The starting design was a 76-residue minibinder that laid its first and third helices against a CBS domain-containing protein from Actinomycetota. All structures and effects on binding described here came from computation, not experiment.

Target sequence: MFVQDIMVSDLVTIGPSASIADAAAVMLQKGTTSLFVTHSDKLLGIITDSDILYSVVAQGFAPTEHQIWEFMDFNPPIANPGMDILALISLMDRYRLTKLPVIEEGKLIGTVTLADIAAKLDLM

Starting binder sequence: SAFREYYKNAIEFFREIAEEFGMEEAKEEFEELLEMLENPDLTDEEARELIEEYLPMIKGFPKAVRALKRLLRRRR

A model of the two together, with the target as the first chain:
């Protein structure tokens, strides 16, 4: 079983020059705690609700006056379509992440979550 | 490699921001890093080590831009 067998191509993304307030609004609207930051379909980083809370709000920055690239996580782990599911689980565990971007040929083509893995295993 | 392509895309975006704000030293540092990452003889392990060496500069860049914007605002 590989990442391509369980990944979802319905991406929740945002541009790097959008405001932090916009990021929070999208998270609320989509019911997600993280967004992939993309420019021309290329992944630049990840912004999370924890980043907004701890790096923006708690530090006294106004979310309407700051852009996502200023606070996004630059070095997220990434998955590829041919990655084995056990390797994917190990990667998620090591980085304490439940959602990873799927990259092929430099483009963000999907996302894979721990919930997707669990759902697929239940159908087996 | 997807790892190297990811970093090149993100670093190129920061180079564009450095140019926009007239931060010539930062722009030159990003340009040098991009040139080194384009070396076809560089292994994936070597590329990772290079990126790790530059991570403090890369992660510090947004803070530098915020500090600059704050100083320009206080000029009033």
């Amino acid at each position: 079983m590989f990442v391509q067998d369980i990944m979802v191509s319905d991406l929740v993304t945002i541009g790097p020059s959008a405001s932090i307030a916009d990021a929070a609004a999208v998270m609320l609207q989509k019911g997600t705690t993280s967004l992939f930051v993309t420019h021309s379909d290329k992944l630049l980083g990840i912004i999370t609700d924890s980043d907004i809370l701890y790096s923006v709000v708690a530090q006294g920055f106004a979310p309407t006056e700051h852009q996502i690239w200023e606070f996004m996580d630059f070095n997220p782990p990434i998955a590829n379509p041919g990655m084995d599911i056990l390797a994917l689980i190990s990667l998620m565990d090591r980085y304490r992440l439940t959602k990873l971007p799927v990259i092929e040929e430099g483009k963000l083509i999907g996302t894979v979550t721990l919930a997707d893995i669990a759902a697929k295993l239940d159908l087996m | 490699s997807a790892f190297r392509e990811y970093y090149k895309n993100a670093i190129e975006f920061f180079r564009e921001i450095a140019e926009e704000f007239g931060m010539e030293e930062a722009k030159e540092e990003f340009e040098e890093l991009l040139e080194m990452l384009e070396n076809p003889d560089l292994t994936d392990e070597e590329a990772r080590e290079l990126i790790e060496e530059y991570l403090p500069m890369i992660k510090g860049f947004p803070k530098a831009v915020r500090a600059l914007k704050r100083l320009l605002r206080r000029r009033r």

On the binder's first helix, Tyr6 hydrogen-bonded to the backbone of target Leu44 and Phe74, while Phe13 and Ile17 rested against target Trp69. On the third, Leu55 and Ile58 covered target Phe74, Pro62 and Val65 met target Trp69, and Arg66 bonded to the backbone of target Glu70. Residues below belong to the binder unless marked as the target's, and the parent is the best design at that point.

The first candidate had leucine in place of Phe13 and tyrosine in place of Arg73, a pair predicted to be detrimental to binding. Phe13 had lain against target Pro16, Leu44 and Trp69, whereas Arg73 had no lasting partner. The candidate could not be placed reliably, so loss of the aromatic packing was only a plausible cause.

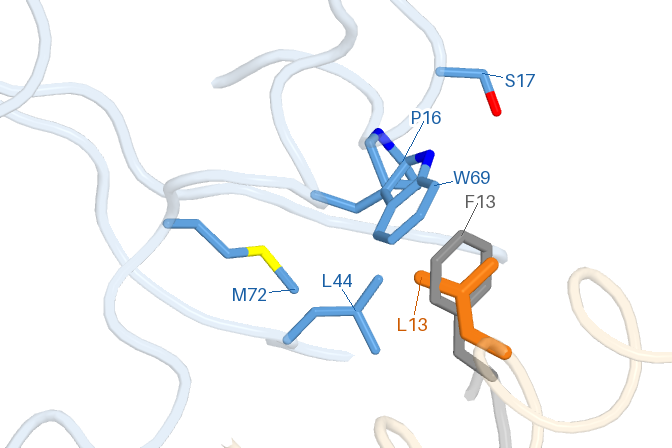
Leucine in place of Phe13 near target Pro16, Leu44 and Trp69, with the old side chain gray, the new one orange and target residues blue. In every panel, a dashed line is a polar contact in that particular model; the text goes by what most predictions agree on, which may be fewer bonds.

Tyrosine in place of Lys69 left the modelled hold about as it was. The lysine had only grazed target Glu70, so there was apparently little to lose. The tyrosine found no steady partner, Arg66 slipped off target His66, and the parent was kept.

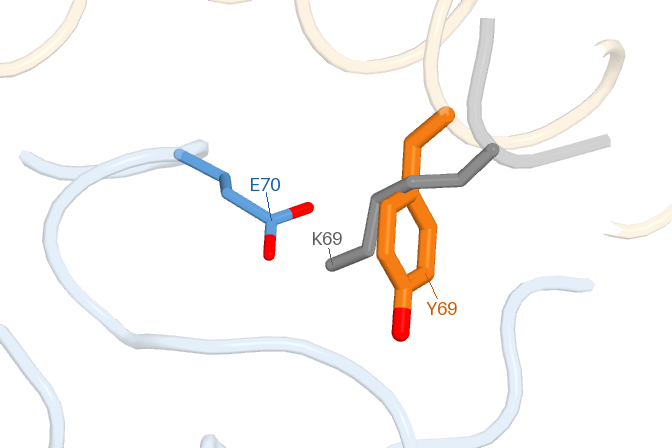
Tyrosine in place of Lys69, beside target Glu70.

For glycine in place of Ala2, the computed call was that binding went up. The alanine had touched target Ile103, and glycine, lacking its methyl group, made no lasting contact. The contacts did not explain the gain, but this candidate became the parent.

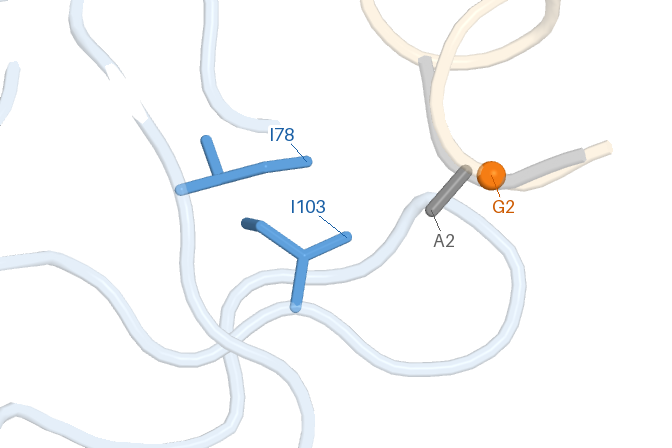
Glycine in place of Ala2, near target Ile78 and Ile103.

Judged against that parent, a candidate with valine in place of Ile17, tyrosine in place of Val65 and alanine in place of Arg66 had a looser predicted hold. Val17 still reached target Trp69, but Tyr65 did not. Ala66 gave up the arginine's backbone bond and its packing against target Phe61, His66, Glu70 and Phe71. The binder also shifted, and the blame could not be divided.

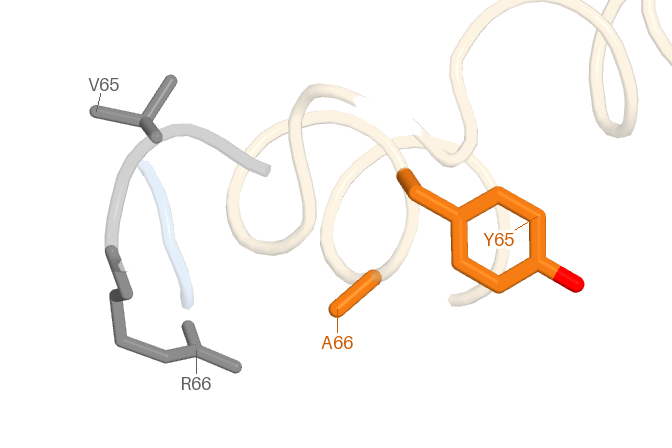
Alanine in place of Arg66 and tyrosine in place of Val65, with the old binder overlaid on the new pose.

Once isoleucine stood in place of Leu55 and alanine in place of Arg70, the binder was expected to grip about as tightly as the parent, which was retained. Ile55 only skimmed target Phe74, where leucine had packed, and Ala70 lost a faint touch on target Phe61. Neither contact seemed to carry much at this stage.

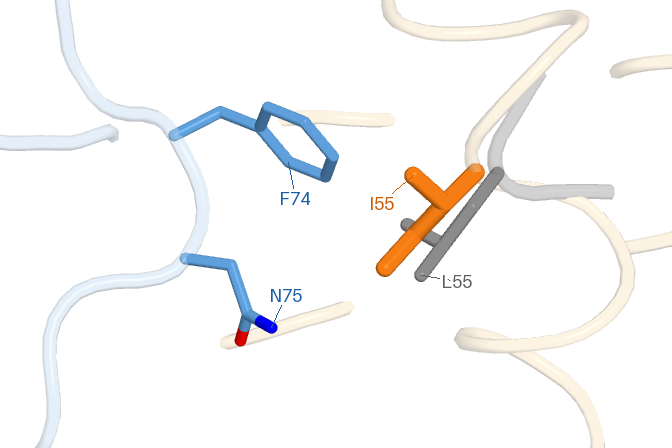
Isoleucine in place of Leu55, near target Phe74 and Asn75.

For predicted binding, glutamate in place of both Ile17 and Leu55 was highly beneficial, and the pair was carried forward. The glutamates still lay against target Trp69 and Phe74 respectively, perhaps offering their methylene groups to the rings while their charges faced water. Elsewhere, Ala10 left target Leu44, but Phe14 reached target Phe74, Lys69 met target His66, and Arg70 bonded to the backbone of target Gln59. Neither mutation could be credited alone.

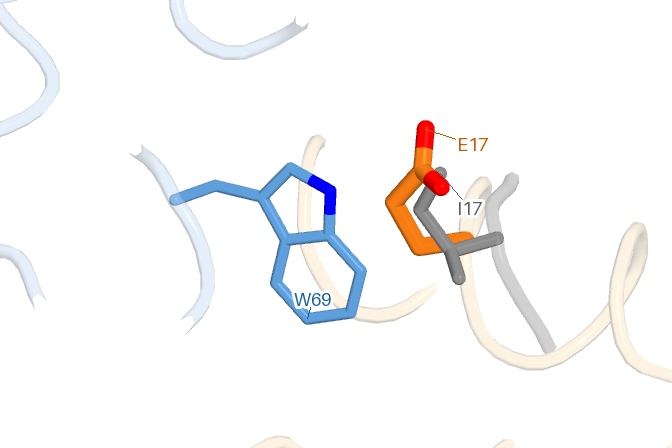
Glutamate in place of Ile17, beside target Trp69.

Alanine in place of Lys69 left the computed hold far looser than the new parent's. By now the lysine lay along target His66 and formed a salt bridge with target Glu70. Alanine did neither, and Tyr7 and Arg70 lost their hydrogen bonds too. The contrast with the earlier tyrosine suggested that Lys69 mattered once it was properly engaged.

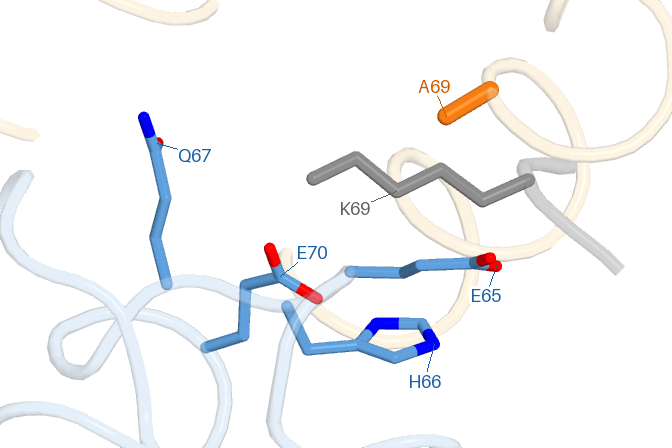
Alanine in place of Lys69, near target Glu65, His66 and Glu70.

With asparagine in place of Arg66 and lysine in place of Arg70, predicted binding was sharply down. Both new side chains still touched target Phe61, but the bonds to the backbone of target Glu70 and Gln59 were gone. Packing alone apparently could not replace arginine's combination of reach and hydrogen-bond donors.

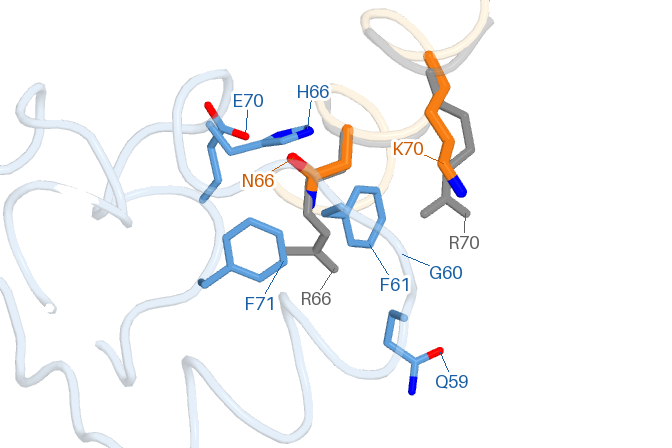
Asparagine in place of Arg66 and lysine in place of Arg70, near target Gln59, Phe61, Glu70 and Phe71.

Compared with the parent, the candidate with histidine in place of Tyr6, aspartate in place of Glu55 and asparagine in place of Arg73 had a looser modelled hold. His6 kept much of the tyrosine's packing and still bonded to the target backbone. The shorter Asp55 scarcely reached target Phe74, and Asn73 lost a salt bridge to target Glu65. Any of the three could have contributed.

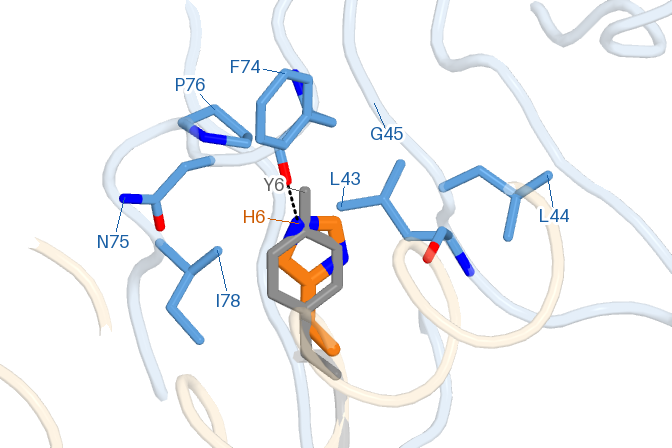
Histidine in place of Tyr6, among target Leu43, Leu44, Phe74 and Pro76.

Given lysine in place of Phe21 and aspartate in place of both Tyr54 and Glu55, the binder was predicted to grip far more loosely. Phe21 had leaned on target Trp69 and Glu55 on target Phe74, while Tyr54 had no regular target contact. No trustworthy arrangement emerged. Trading two aromatic rings for charges may have disturbed the binder's fold as well as its interface.

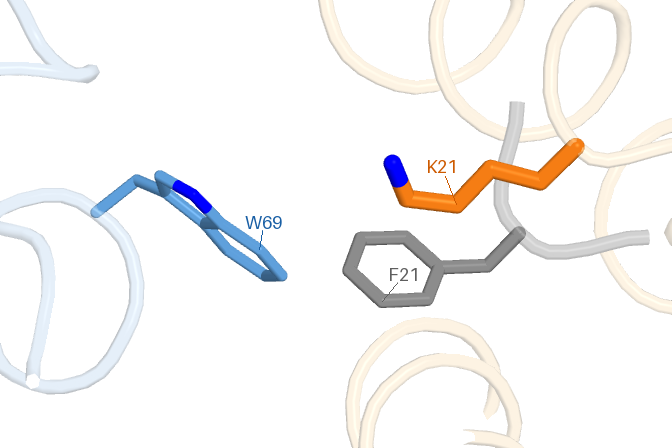
Lysine in place of Phe21, beside target Trp69.

Lysine in place of Phe14, together with tryptophan in place of the binder's Phe61, was severely detrimental to computed binding. Both phenylalanines had contacted target Trp69, and Phe14 also met target Met72 and Phe74. A charge would probably suit this nonpolar patch poorly, and a larger ring might crowd it, but the candidate's placement was too uncertain to tell.

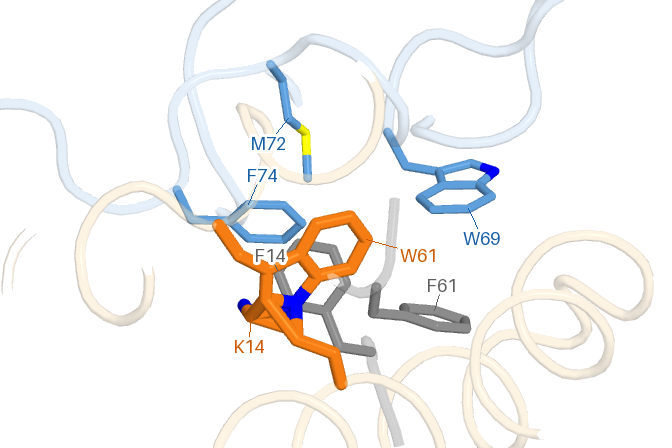
Lysine in place of Phe14 and tryptophan in place of Phe61, near target Trp69, Met72 and Phe74.

Leucine in place of Tyr7, aspartate in place of Glu17 and methionine in place of Arg66 left the predicted hold much looser. In the parent, Tyr7 had hydrogen-bonded to target Asn75, Glu17 had touched target Trp69, and Arg66 had bonded to the backbone of target Glu70. Leucine and methionine side chains cannot make such bonds, a possible cause that stayed unconfirmed without a dependable pose.

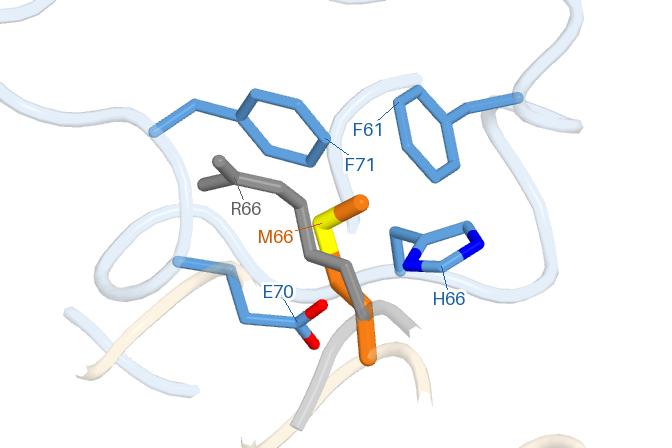
Methionine in place of Arg66, overlaid on the earlier design's pose, near target Phe61, His66, Glu70 and Phe71.

The call for threonine in place of Gly2, methionine in place of Ala10 and asparagine in place of Glu52 was that modelled binding rose. Each turned a glancing contact into a definite one: Thr2 settled against target Ile78 and Ile103, the longer, nonpolar Met10 spanned target Leu44 and Phe74, and Asn52 hydrogen-bonded to target Asn75. All three passed into the new parent, their separate shares unknown.

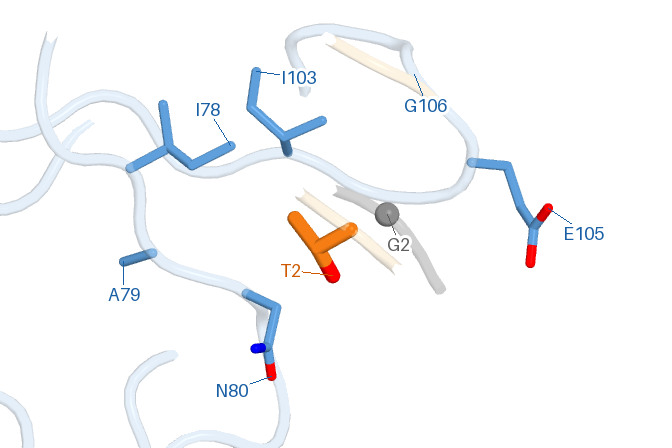
Threonine in place of Gly2, near target Ile78 and Ile103.

Against this parent, asparagine in place of Tyr6, valine in place of Met10 and alanine in place of Lys69 gave a far looser predicted hold. Val10 kept the methionine's partners, but Asn6 lost the tyrosine's packing and backbone bonds, and Ala69 let go of target Glu65, His66 and Glu70. Since Ala69 had already been costly alone, the drop could not be pinned on Asn6.

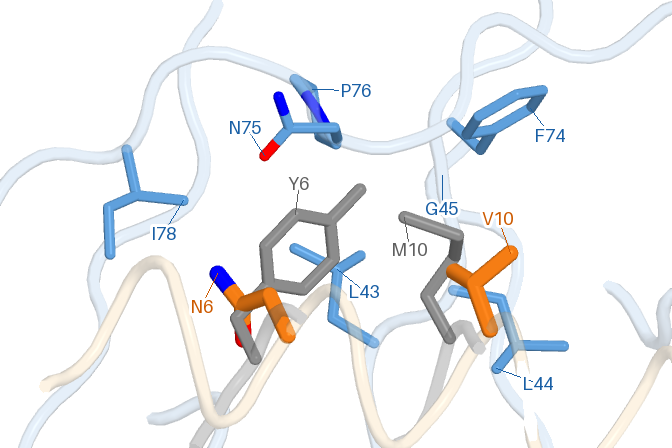
Asparagine in place of Tyr6 and valine in place of Met10, near target Leu43, Leu44, Phe74 and Pro76.

Once serine was put in place of Ile51, the binder was expected to grip more loosely than the parent. The small serine hardly reached target Asn75, where isoleucine had packed, and both Tyr7 and Asn52 lost their hydrogen bonds to that residue. The bulk of Ile51 may have held this polar cluster in position.

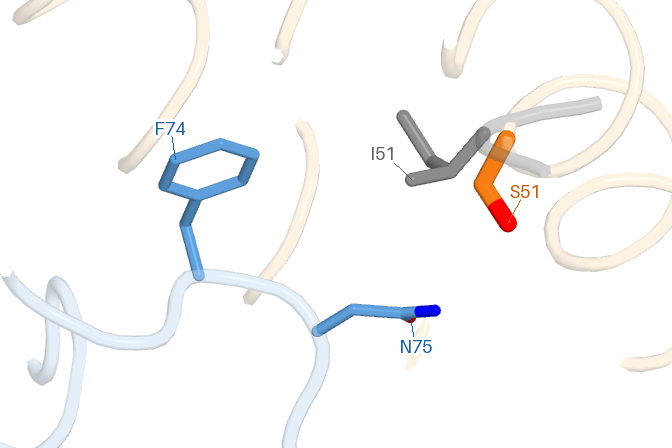
Serine in place of Ile51, near target Phe74 and Asn75.

For modelled binding, isoleucine in place of Glu17 with alanine in place of Arg73 was strongly detrimental. Ile17 still rested on target Trp69, but Ala73 lost the salt bridge to target Glu65, and a Tyr6 backbone bond moved from target Phe74 to target Asn75. The missing bridge was a plausible cause, although the return to isoleucine also undid half of an earlier favorable pair.

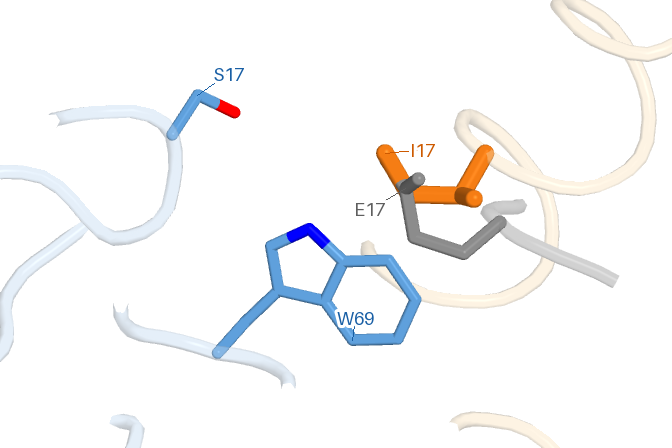
Isoleucine in place of Glu17, near target Ser17 and Trp69.

Aspartate in place of Glu5 and asparagine in place of Tyr6 left the computed hold far looser. Glu5 had merely brushed target Glu105 and Gly106, whereas Tyr6 had nestled among target Leu43, Leu44, Pro76 and Ile78. Asn6 made only faint contacts and no backbone bonds, so losing the tyrosine was the likelier cause.

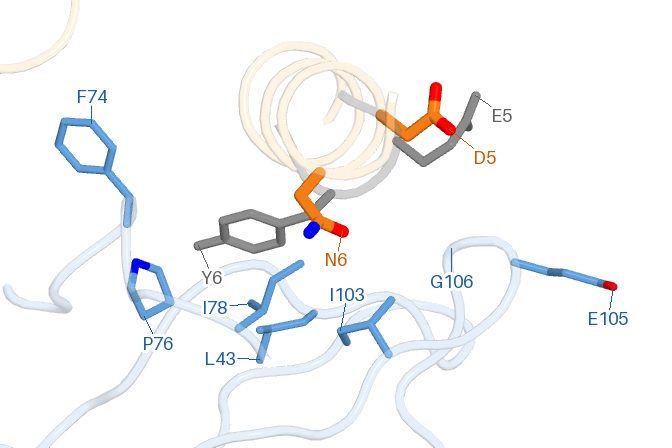
Asparagine in place of Tyr6 and aspartate in place of Glu5, near target Leu43, Ile78, Ile103 and Glu105.

With isoleucine in place of Glu17, valine in place of Arg48 and alanine in place of Arg73, predicted binding fell steeply. Ile17 again kept target Trp69 while the bridge to target Glu65 disappeared. Val48 gave up only marginal contacts with target Asn75 and Tyr95, and the other two mutations had already produced a large loss without it.

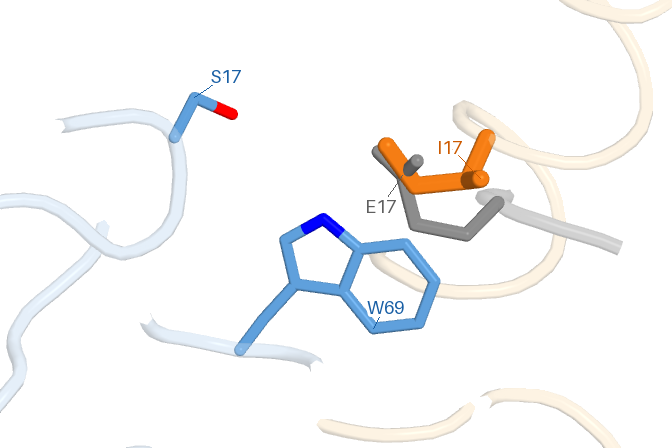
Isoleucine in place of Glu17 in this candidate, with target Ser17 and Trp69.

Judged against the parent, aspartate in place of Glu46 gave a looser modelled hold. Neither side chain had a steady target contact, so there was no direct explanation. The effect may have been indirect: although Arg48 gained a hydrogen bond to target Tyr95, Phe14 left target Phe74, and Arg66 lost both target Phe61 and its backbone bond to target Glu70.

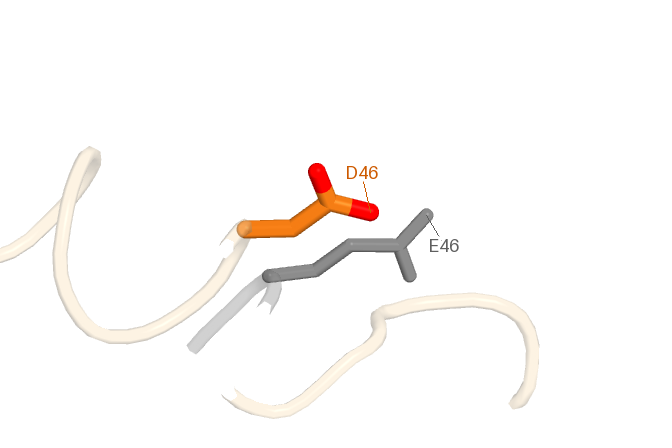
Aspartate in place of Glu46, with no target residue near enough to draw.

The best design overall was the parent carrying Thr2, Met10, Glu17, Asn52 and Glu55. It had a confidently modelled interface and was predicted to bind far better than the starting design.

Final binder sequence: STFREYYKNMIEFFREEAEEFGMEEAKEEFEELLEMLENPDLTDEEARELINEYEPMIKGFPKAVRALKRLLRRRR

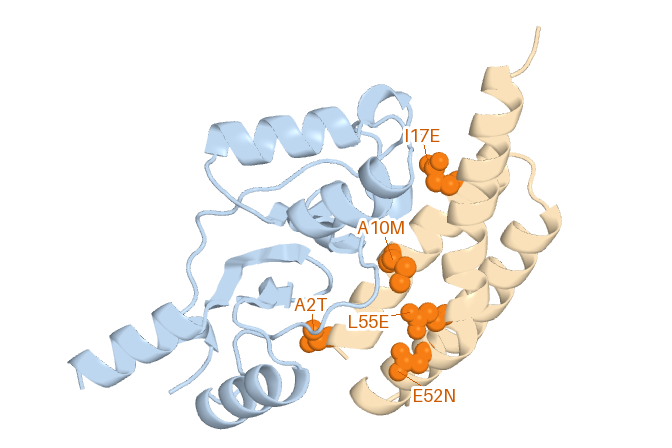
The final complex, with the target pale blue, the binder pale orange and side chains that differ from the start as orange spheres.

The predictions favored a first helix that covered the target's nonpolar surface with aromatic rings: Tyr6 for packing and backbone hydrogen bonds, and Phe13 and Phe14 around target Trp69. Beside target Trp69 and Phe74, they preferred a pair of glutamates at 17 and 55 to the original hydrophobic residues. Thr2, Met10 and Asn52 helped as a group, and bulky Ile51 appeared to support the bonds to target Asn75.

Along the third helix, they favored long, basic side chains, with Arg66 and Arg70 bonding to the target backbone, and Lys69 and Arg73 pairing with target Glu70 and Glu65. Of these interface positions, Lys69 and Ile51 had support from single mutations, while the case for the rest came from combinations. The predictions argued against shortening the engaged basic residues, putting small polar or charged side chains in place of the aromatics, and trimming glutamate to aspartate, even at position 46 outside the contact surface.